Fitting a nanobody to a mycobacterial DUF3060 protein

The surface we are concerned with lies on a DUF3060 domain-containing protein from Mycobacteriaceae. It runs across a series of strands, where aromatic side chains sit among small and polar ones, and continues into neighbouring loops that carry both hydrophobic and charged residues. A nanobody covered this surface, and we will follow what happened as its side chains were replaced, each variant being made from the best design so far. All the structures and all the verdicts on binding came from computed predictions, with nothing measured.

The target sequence was: MKWSALAGVLLGLGAGSLGAAASVHAVPGDIHIYGVHETHVLDCNGGTLFINGVNLTIHAMGTCYAVTTQGSQNTVIADTILNDVTVYGYDTTVYYHNGDPLLFDRGRELGMTNRLQRVPA

The starting nanobody was: EVQLVESGGGLVQPGGSLRLSCAASGVTSSNNVMGWFRQAPGKGREFVATHFKFLDVVRTNYADSVKGRFTISRDNAGNSVYLQMNSLRAEDTAVYYCLFLPFPTGGRPGENDYWGQGTQVTVSS

Backbone model:
């Protein structure tokens, strides 16, 4: 109730139902986080999580279709990721408990170090 | 459209120095990676150095083979990147390519990296 209102409404507002892949899902939209030194707890609710920042910590509940990050020193801890994880940048960690997503570390080819890993719940 | 112009290559003796420059035009994102890769004849393109800039965070990384000898830097505007190459060795002979990878604010990460046309560095007695 209070959690879903904060996460769903806030992030739907951020994505604004304009131009998003809303036609893929009845309600959930993509979630865009932009910031520095912030911690967020959110529910992906079937959408894609886009993270752009520095030293962000994201606890992504529920099911994410995909997670895409750019920037540095970001940490994402997700419940479930279905389709893919894509990371651009440095010192970024994406942990997920469930799912078998494709993993794309685009930073590695450019001399950047990231960690993308399934971890037990 | 981002365009990259490299300069500063040439012929130099072992132990000598060169400074490569890469000027980017058409840049619309202040968050990006600029850097240098090189390709020796018959080999794949290899990482040399990167300069990562995202908000107030700046990071530089170097290939092990050039650490302590090469230094990457940017001008104050952030649209040009430089590679100071000291203590050059024959194995540094290659075409050096400038890289630009934008990270647009609030958008999807760019899937397009931009590459210069390359500048030849030859280290020979």

Residues are numbered sequentially along each chain, without an antibody numbering scheme. At the start, the binder's framework residues F37 and F47, together with T50 of CDR2, gathered around target L110. Further along CDR2, F52 lay against target G71, S72 and Y90, while F54 covered target N52, G53 and V54. CDR3 reached across the strands, meeting target Y34, F50, T68, Q70 and Y88.

Variant 1. V33I in CDR1 was combined with F103R in CDR3, and predicted binding was about the same. Valine had touched target M112, whereas isoleucine met target Q70, Y88 and L110. At binder position 103, phenylalanine had rested on target Q70, and arginine reached toward target Y34 and N52 instead. The whole pose shifted, with contacts made and broken elsewhere, so one arrangement seems to have been traded for a comparable one. Neither replacement was kept.

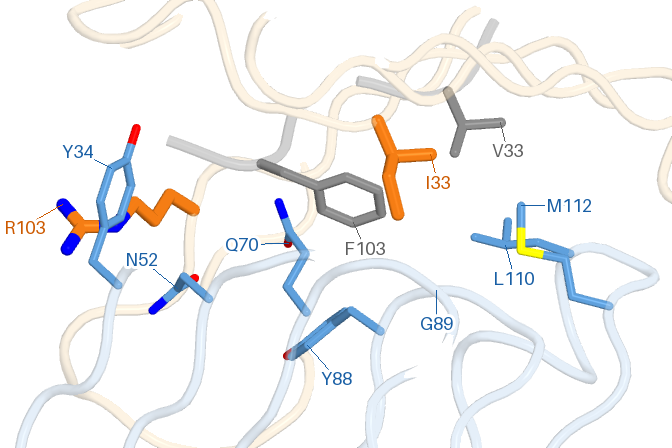
V33I and F103R are shown with the old side chains in gray, the new ones in orange, and target residues including Y34, N52, Q70, Y88 and L110 in blue. Only one of the repeated predictions is pictured each time, with dashes for its possible hydrogen bonds; the description keeps to bonds found in a majority of the models.

Variant 2. With L55Q in CDR2 and F103Y in CDR3, predicted affinity was lower. Binder L55 had touched target V36 and binder F103 had touched target Q70, but the variant could not be placed reliably, so its contacts were unknown. Both replacements added polarity to hydrophobic side chains, and this pair alone could not tell us which was responsible. Both were dropped.

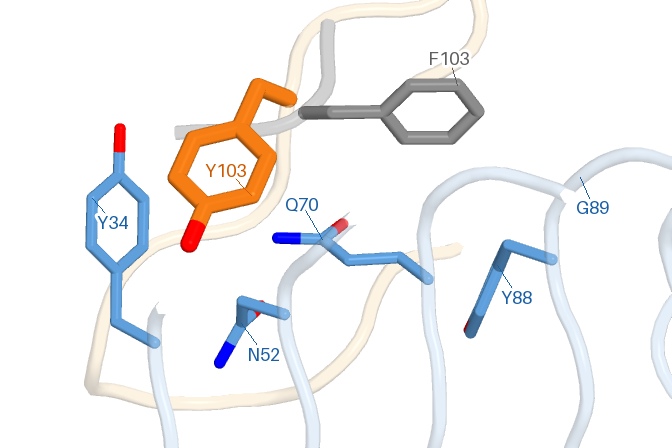
F103Y is shown near target Y34, N52, Q70 and Y88, with the variant laid onto the earlier design's pose.

Variant 3. The single replacement L101V in CDR3 made predicted binding stronger. Leucine had only grazed target L110, while the shorter valine settled against both target Y88 and L110. Binder V33 moved from target M112 to L110, and binder F52 gained target G89 and M112, although binder L55 left target V36 and binder N61 lost its hydrogen bond to the backbone of target G111. A compact, beta-branched side chain may have let the surfaces fit more closely. This became the best design so far.

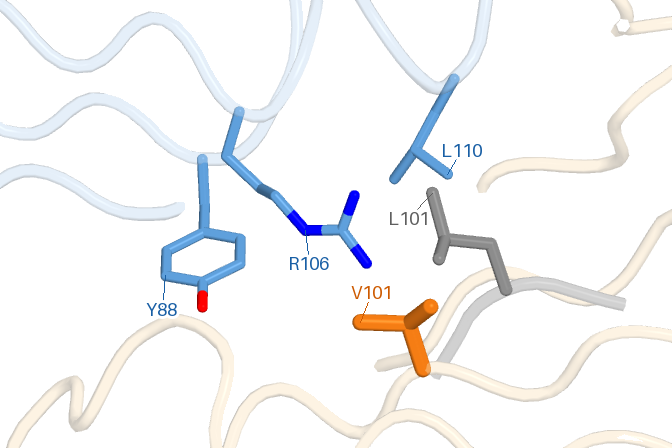
L101V is shown beside target Y88, R106 and L110.

Variant 4. K53N in CDR2 came with the reversal V101L in CDR3, and predicted affinity hardly changed. Neither lysine nor asparagine at binder position 53 kept a consistent contact with the target. The restored leucine gave up target Y88 and again only brushed target L110. We might have expected that to undo the previous gain, and the contacts did not explain why it did not. Either K53N compensated or valine's advantage was less secure than it had looked. The best design so far retained K53 and V101.

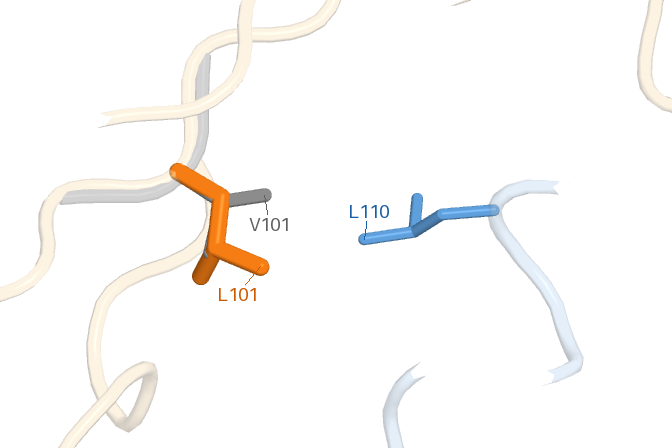
V101L is shown beside target L110, with the old binder laid onto the new pose.

Variant 5. F103Y, this time alone, left predicted binding essentially unchanged. Tyrosine lay against target Q70 and Y88 just as phenylalanine now did, so the added hydroxyl seemed to bring neither benefit nor cost to this part of CDR3. That pointed toward L55Q as the trouble in variant 2, though the two backgrounds differed at binder position 101. Phenylalanine stayed.

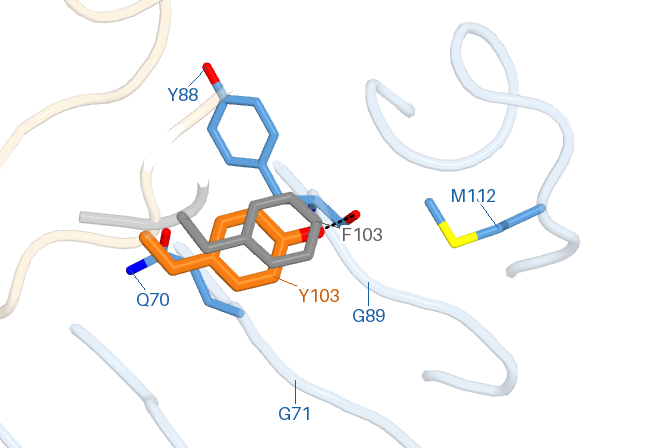
F103Y is shown with target Q70, G71, Y88, G89 and M112.

Variant 6. L99D, at the base of CDR3, gave weaker predicted binding. Both leucine and aspartate made only marginal contact with target L110. Elsewhere, binder V33 lost target L110, binder F52 lost target G89 and binder F54 lost target Q70, while new contacts formed with target Y34. A charge near the hydrophobic group around target L110 was probably costly to shield from water, and may have disturbed the neighbouring packing. Leucine was retained.

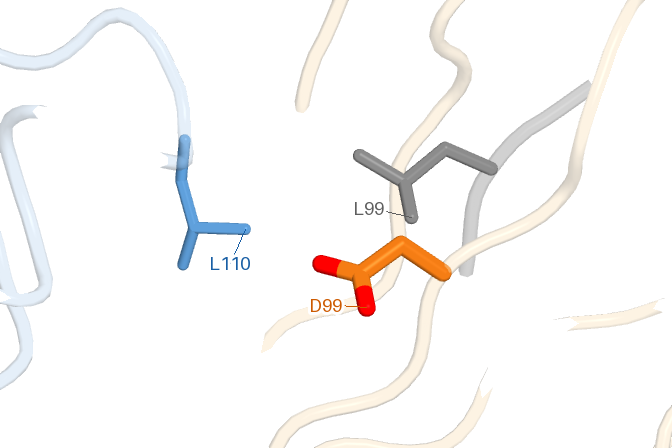
L99D is shown near target L110.

Variant 7. After F52S in CDR2, predicted affinity was far lower. The phenylalanine ring had spread over target G71, S72, G89, Y90 and M112, and with serine no dependable pose emerged. Glycines leave the backbone accessible to a broad, flat side chain, and serine was presumably too small and polar to cover that surface. The replacement was discarded.

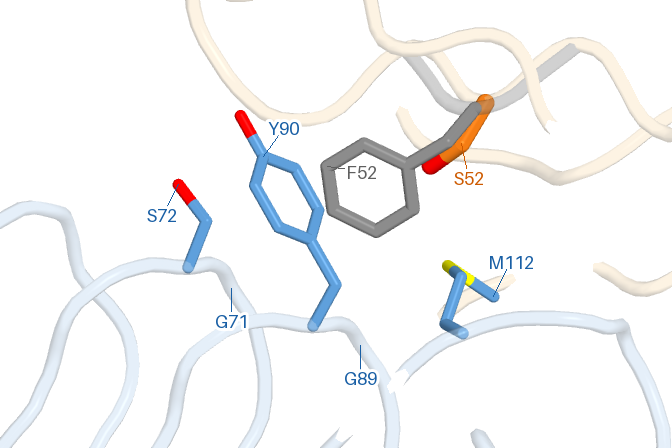
F52S is shown among target G71, S72, G89, Y90 and M112, with the variant laid onto the earlier design's pose.

Variant 8. Pairing V33N in CDR1 with F54L in CDR2 made predicted binding much weaker. Binder V33 had rested on target L110, and binder F54 had covered target N52, G53, V54, Q70 and G71. The variant's position on the target was too uncertain to read new contacts from. Asparagine put a polar amide where a hydrophobic contact had been, and leucine removed a flat ring, so either or both could have mattered. Neither was carried forward.

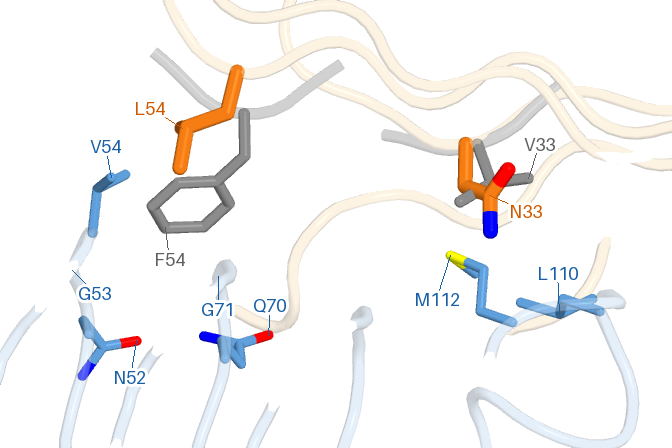
V33N and F54L are shown with target residues including G53, V54, Q70 and L110, with the variant laid onto the earlier design's pose.

Variant 9. G110I in the binder's CDR3 produced about the same predicted affinity. Glycine had formed a backbone hydrogen bond to target Y88, whereas isoleucine merely skimmed that residue. The position apparently had room for a bulky side chain, and the hydrogen bond seemed dispensable. The best design so far kept its glycine.

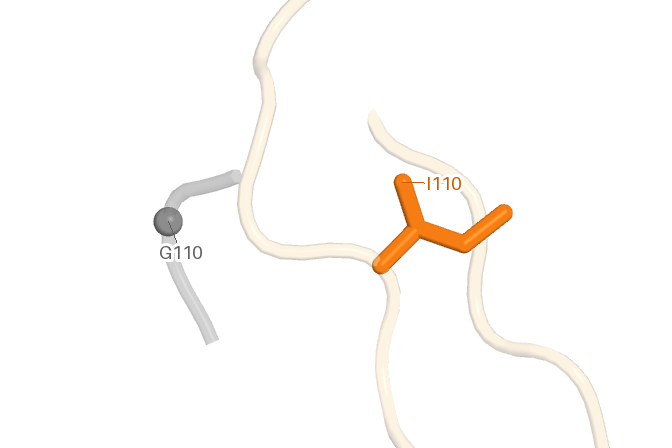
G110I is shown with the old binder laid onto the new pose and no target residue close enough to be drawn.

Variant 10. With V33L alone in CDR1, predicted binding was weaker. Locally, leucine kept valine's contact with target L110 and also reached target M112. Further away, however, binder F54 left target Q70, binder P104 lost its backbone hydrogen bond to the same glutamine, and binder T105 left target Y34. Since the equally large isoleucine had been tolerated alongside F103R, shape may have mattered more than size, with beta branching fitting better here. Valine stayed.

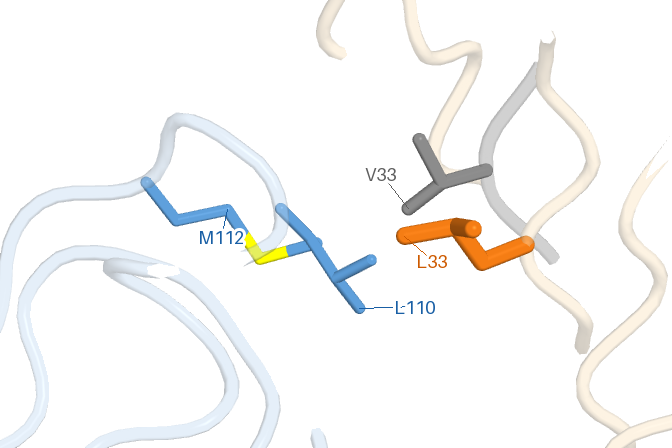
V33L is shown beside target L110 and M112.

Variant 11. F52I and V57L, both in CDR2, together gave much lower predicted affinity. Binder F52 had occupied its broad site between target G71 and Y90, and binder V57 had touched target V54. No trustworthy arrangement was found for the variant. Taken with F52S, this suggested that hydrophobicity without a flat ring was not enough at position 52, although V57L may have shared the blame. Both were set aside.

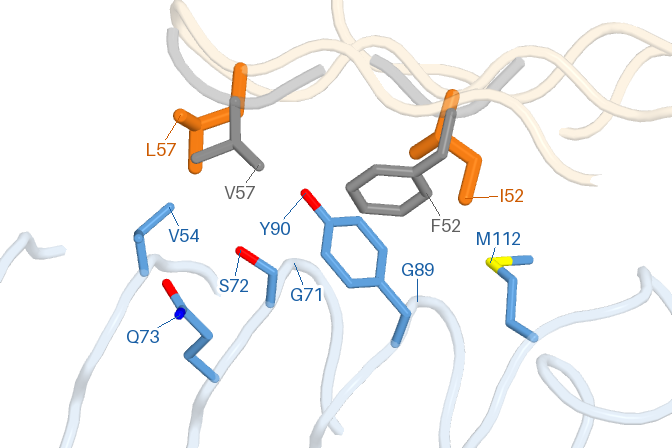
F52I and V57L are shown with target residues including V54, G71, S72 and Y90, with the variant laid onto the earlier design's pose.

Variant 12. When M34A in CDR1 accompanied D113E in CDR3, predicted binding became far weaker. Binder D113 had formed a salt bridge with target R106, while binder M34 had no persistent target contact. The new complex could not be modelled with confidence. Glutamate kept the charge but lengthened its reach, and the methionine at this position usually points into a nanobody's core, where alanine could leave the loops less supported. The two effects could not be separated, and neither replacement was kept.

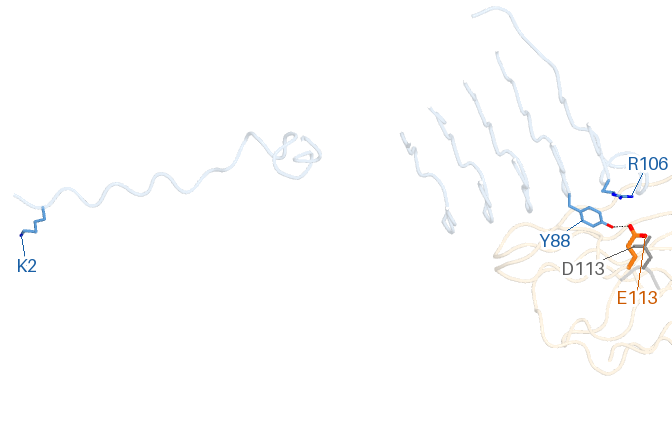
D113E is shown with target K2, Y88 and R106.

Variant 13. D113R reversed the charge at that CDR3 position, and predicted affinity was higher. In place of aspartate's salt bridge to target R106, arginine formed one with target E109, hydrogen bonded to the backbone of target R106, and lay along target E109 and L110. Binder E111 also took over from binder G110 in hydrogen bonding to target Y88. This target loop offered both charges, and arginine's length probably let it reach the acidic partner while adding packing. The variant became the best design so far.

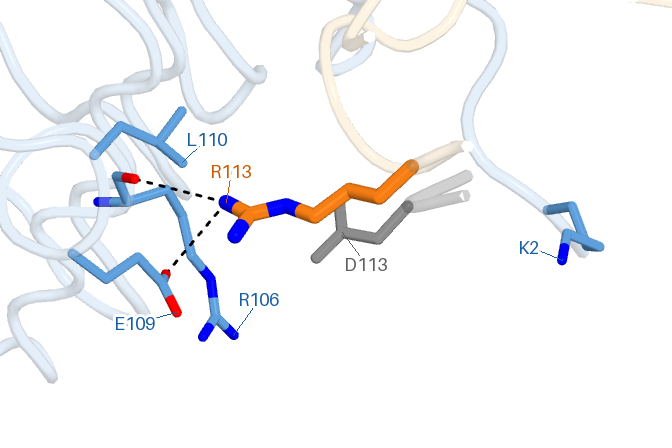
D113R is shown with target K2, R106, E109 and L110.

Variant 14. F54R in CDR2 led to much weaker predicted binding. Phenylalanine had covered target N52, G53, V54, Q70 and G71, and the arginine variant had no reliable placement. That patch was uncharged, so arginine presumably sacrificed the ring's fit without finding an acidic partner. This isolated position 54 as sensitive and was consistent with the loss seen when F54L accompanied V33N. Phenylalanine was retained.

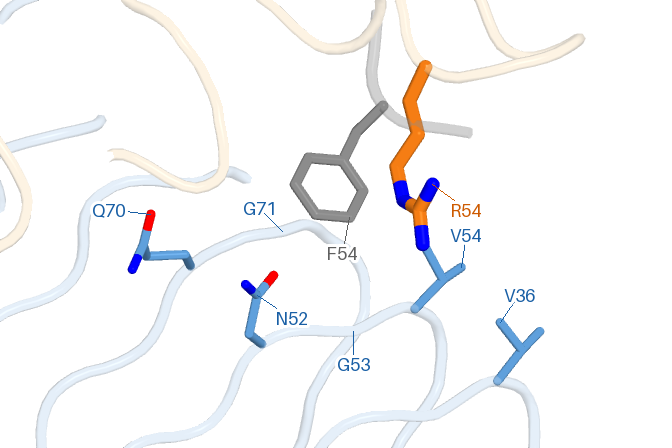
F54R is shown with target V36, N52, G53, V54, Q70 and G71.

Variant 15. F103M and G110M placed two methionines in CDR3, and predicted binding was stronger. Binder M103 kept phenylalanine's contacts with target Q70 and Y88. Binder G110 had been at the fringe of both, and M110 only grazed target Y88. The clearer changes lay elsewhere: binder E111 gained a salt bridge with target R106, binder R108 met target F50 and binder L55 met target Y34, while binder N61 lost its hydrogen bond to target Y90. The loop may have settled more favorably, but neither methionine could be credited alone. Both were carried forward.

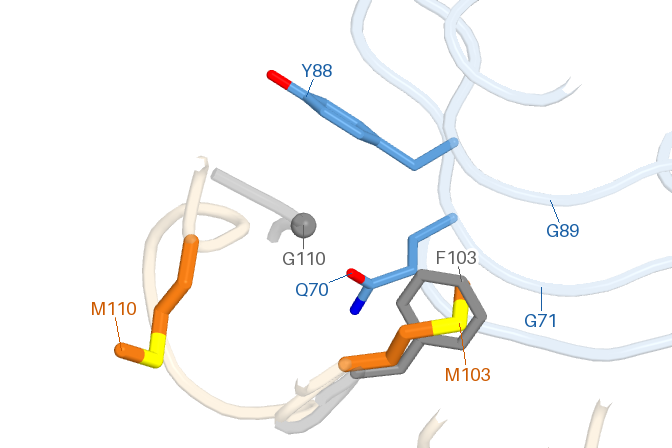
F103M and G110M are shown with target Q70, G71, Y88 and G89.

Variant 16. S29Y in CDR1 and R108Y in CDR3 together gave higher predicted affinity. Binder position 29 had no lasting target contact before or after. At binder position 108, arginine had touched target F50, and tyrosine kept that contact while extending to target H32 and D30 and hydrogen bonding to the aspartate. Binder N61 regained its hydrogen bond to target Y90, though some packing against target Y34, T68 and M112 was lost. A ring tipped with a hydroxyl plausibly suited this aromatic and polar patch, but a contribution from S29Y could not be excluded. Both were kept.

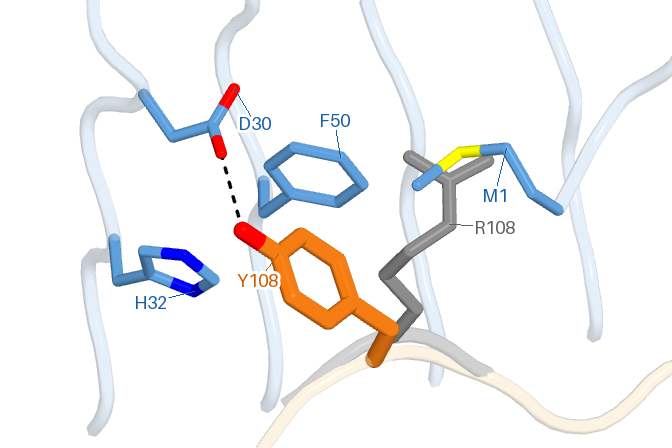
R108Y is shown with target M1, D30, H32 and F50.

Variant 16 was the best design overall, carrying S29Y, L101V, F103M, R108Y, G110M and D113R. Its predicted binding was far stronger than that of the starting nanobody, and its interface was modelled with confidence.

Its sequence was: EVQLVESGGGLVQPGGSLRLSCAASGVTYSNNVMGWFRQAPGKGREFVATHFKFLDVVRTNYADSVKGRFTISRDNAGNSVYLQMNSLRAEDTAVYYCLFVPMPTGGYPMENRYWGQGTQVTVSS

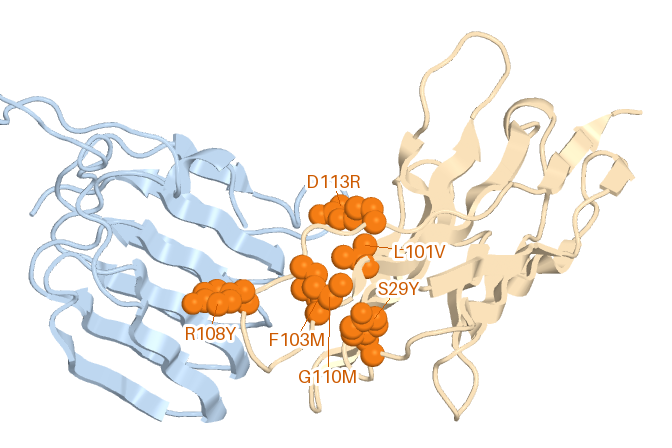
The whole final complex is shown with the target in pale blue, the binder in pale orange, and the side chains that differ from the start as orange spheres.

So what did this target want from a binder? The predictions favored phenylalanine at binder positions 52 and 54, covering the glycine-containing surface around target G53, G71 and Y90. They also favored hydrophobic surroundings for target L110, with valine at binder position 33, leucine over aspartate at 99 and, less certainly, valine at 101. Binder F37, F47 and T50 completed that group, although they were never varied.

In CDR3, the predictions favored arginine at 113 facing target E109, with the binder's unchanged E111 meeting target R106 and Y88. Tyrosine at binder position 108, beside target D30, H32 and F50, and methionine at 103, against target Q70 and Y88, were each favored as part of a pair. Binder positions 103 and 110 accepted varied side chains. The changes to avoid, as far as predicted binding went, were removing either CDR2 phenylalanine ring, placing a negative charge at 99, and putting leucine at 33, where extra local contact came with losses across the rest of the interface.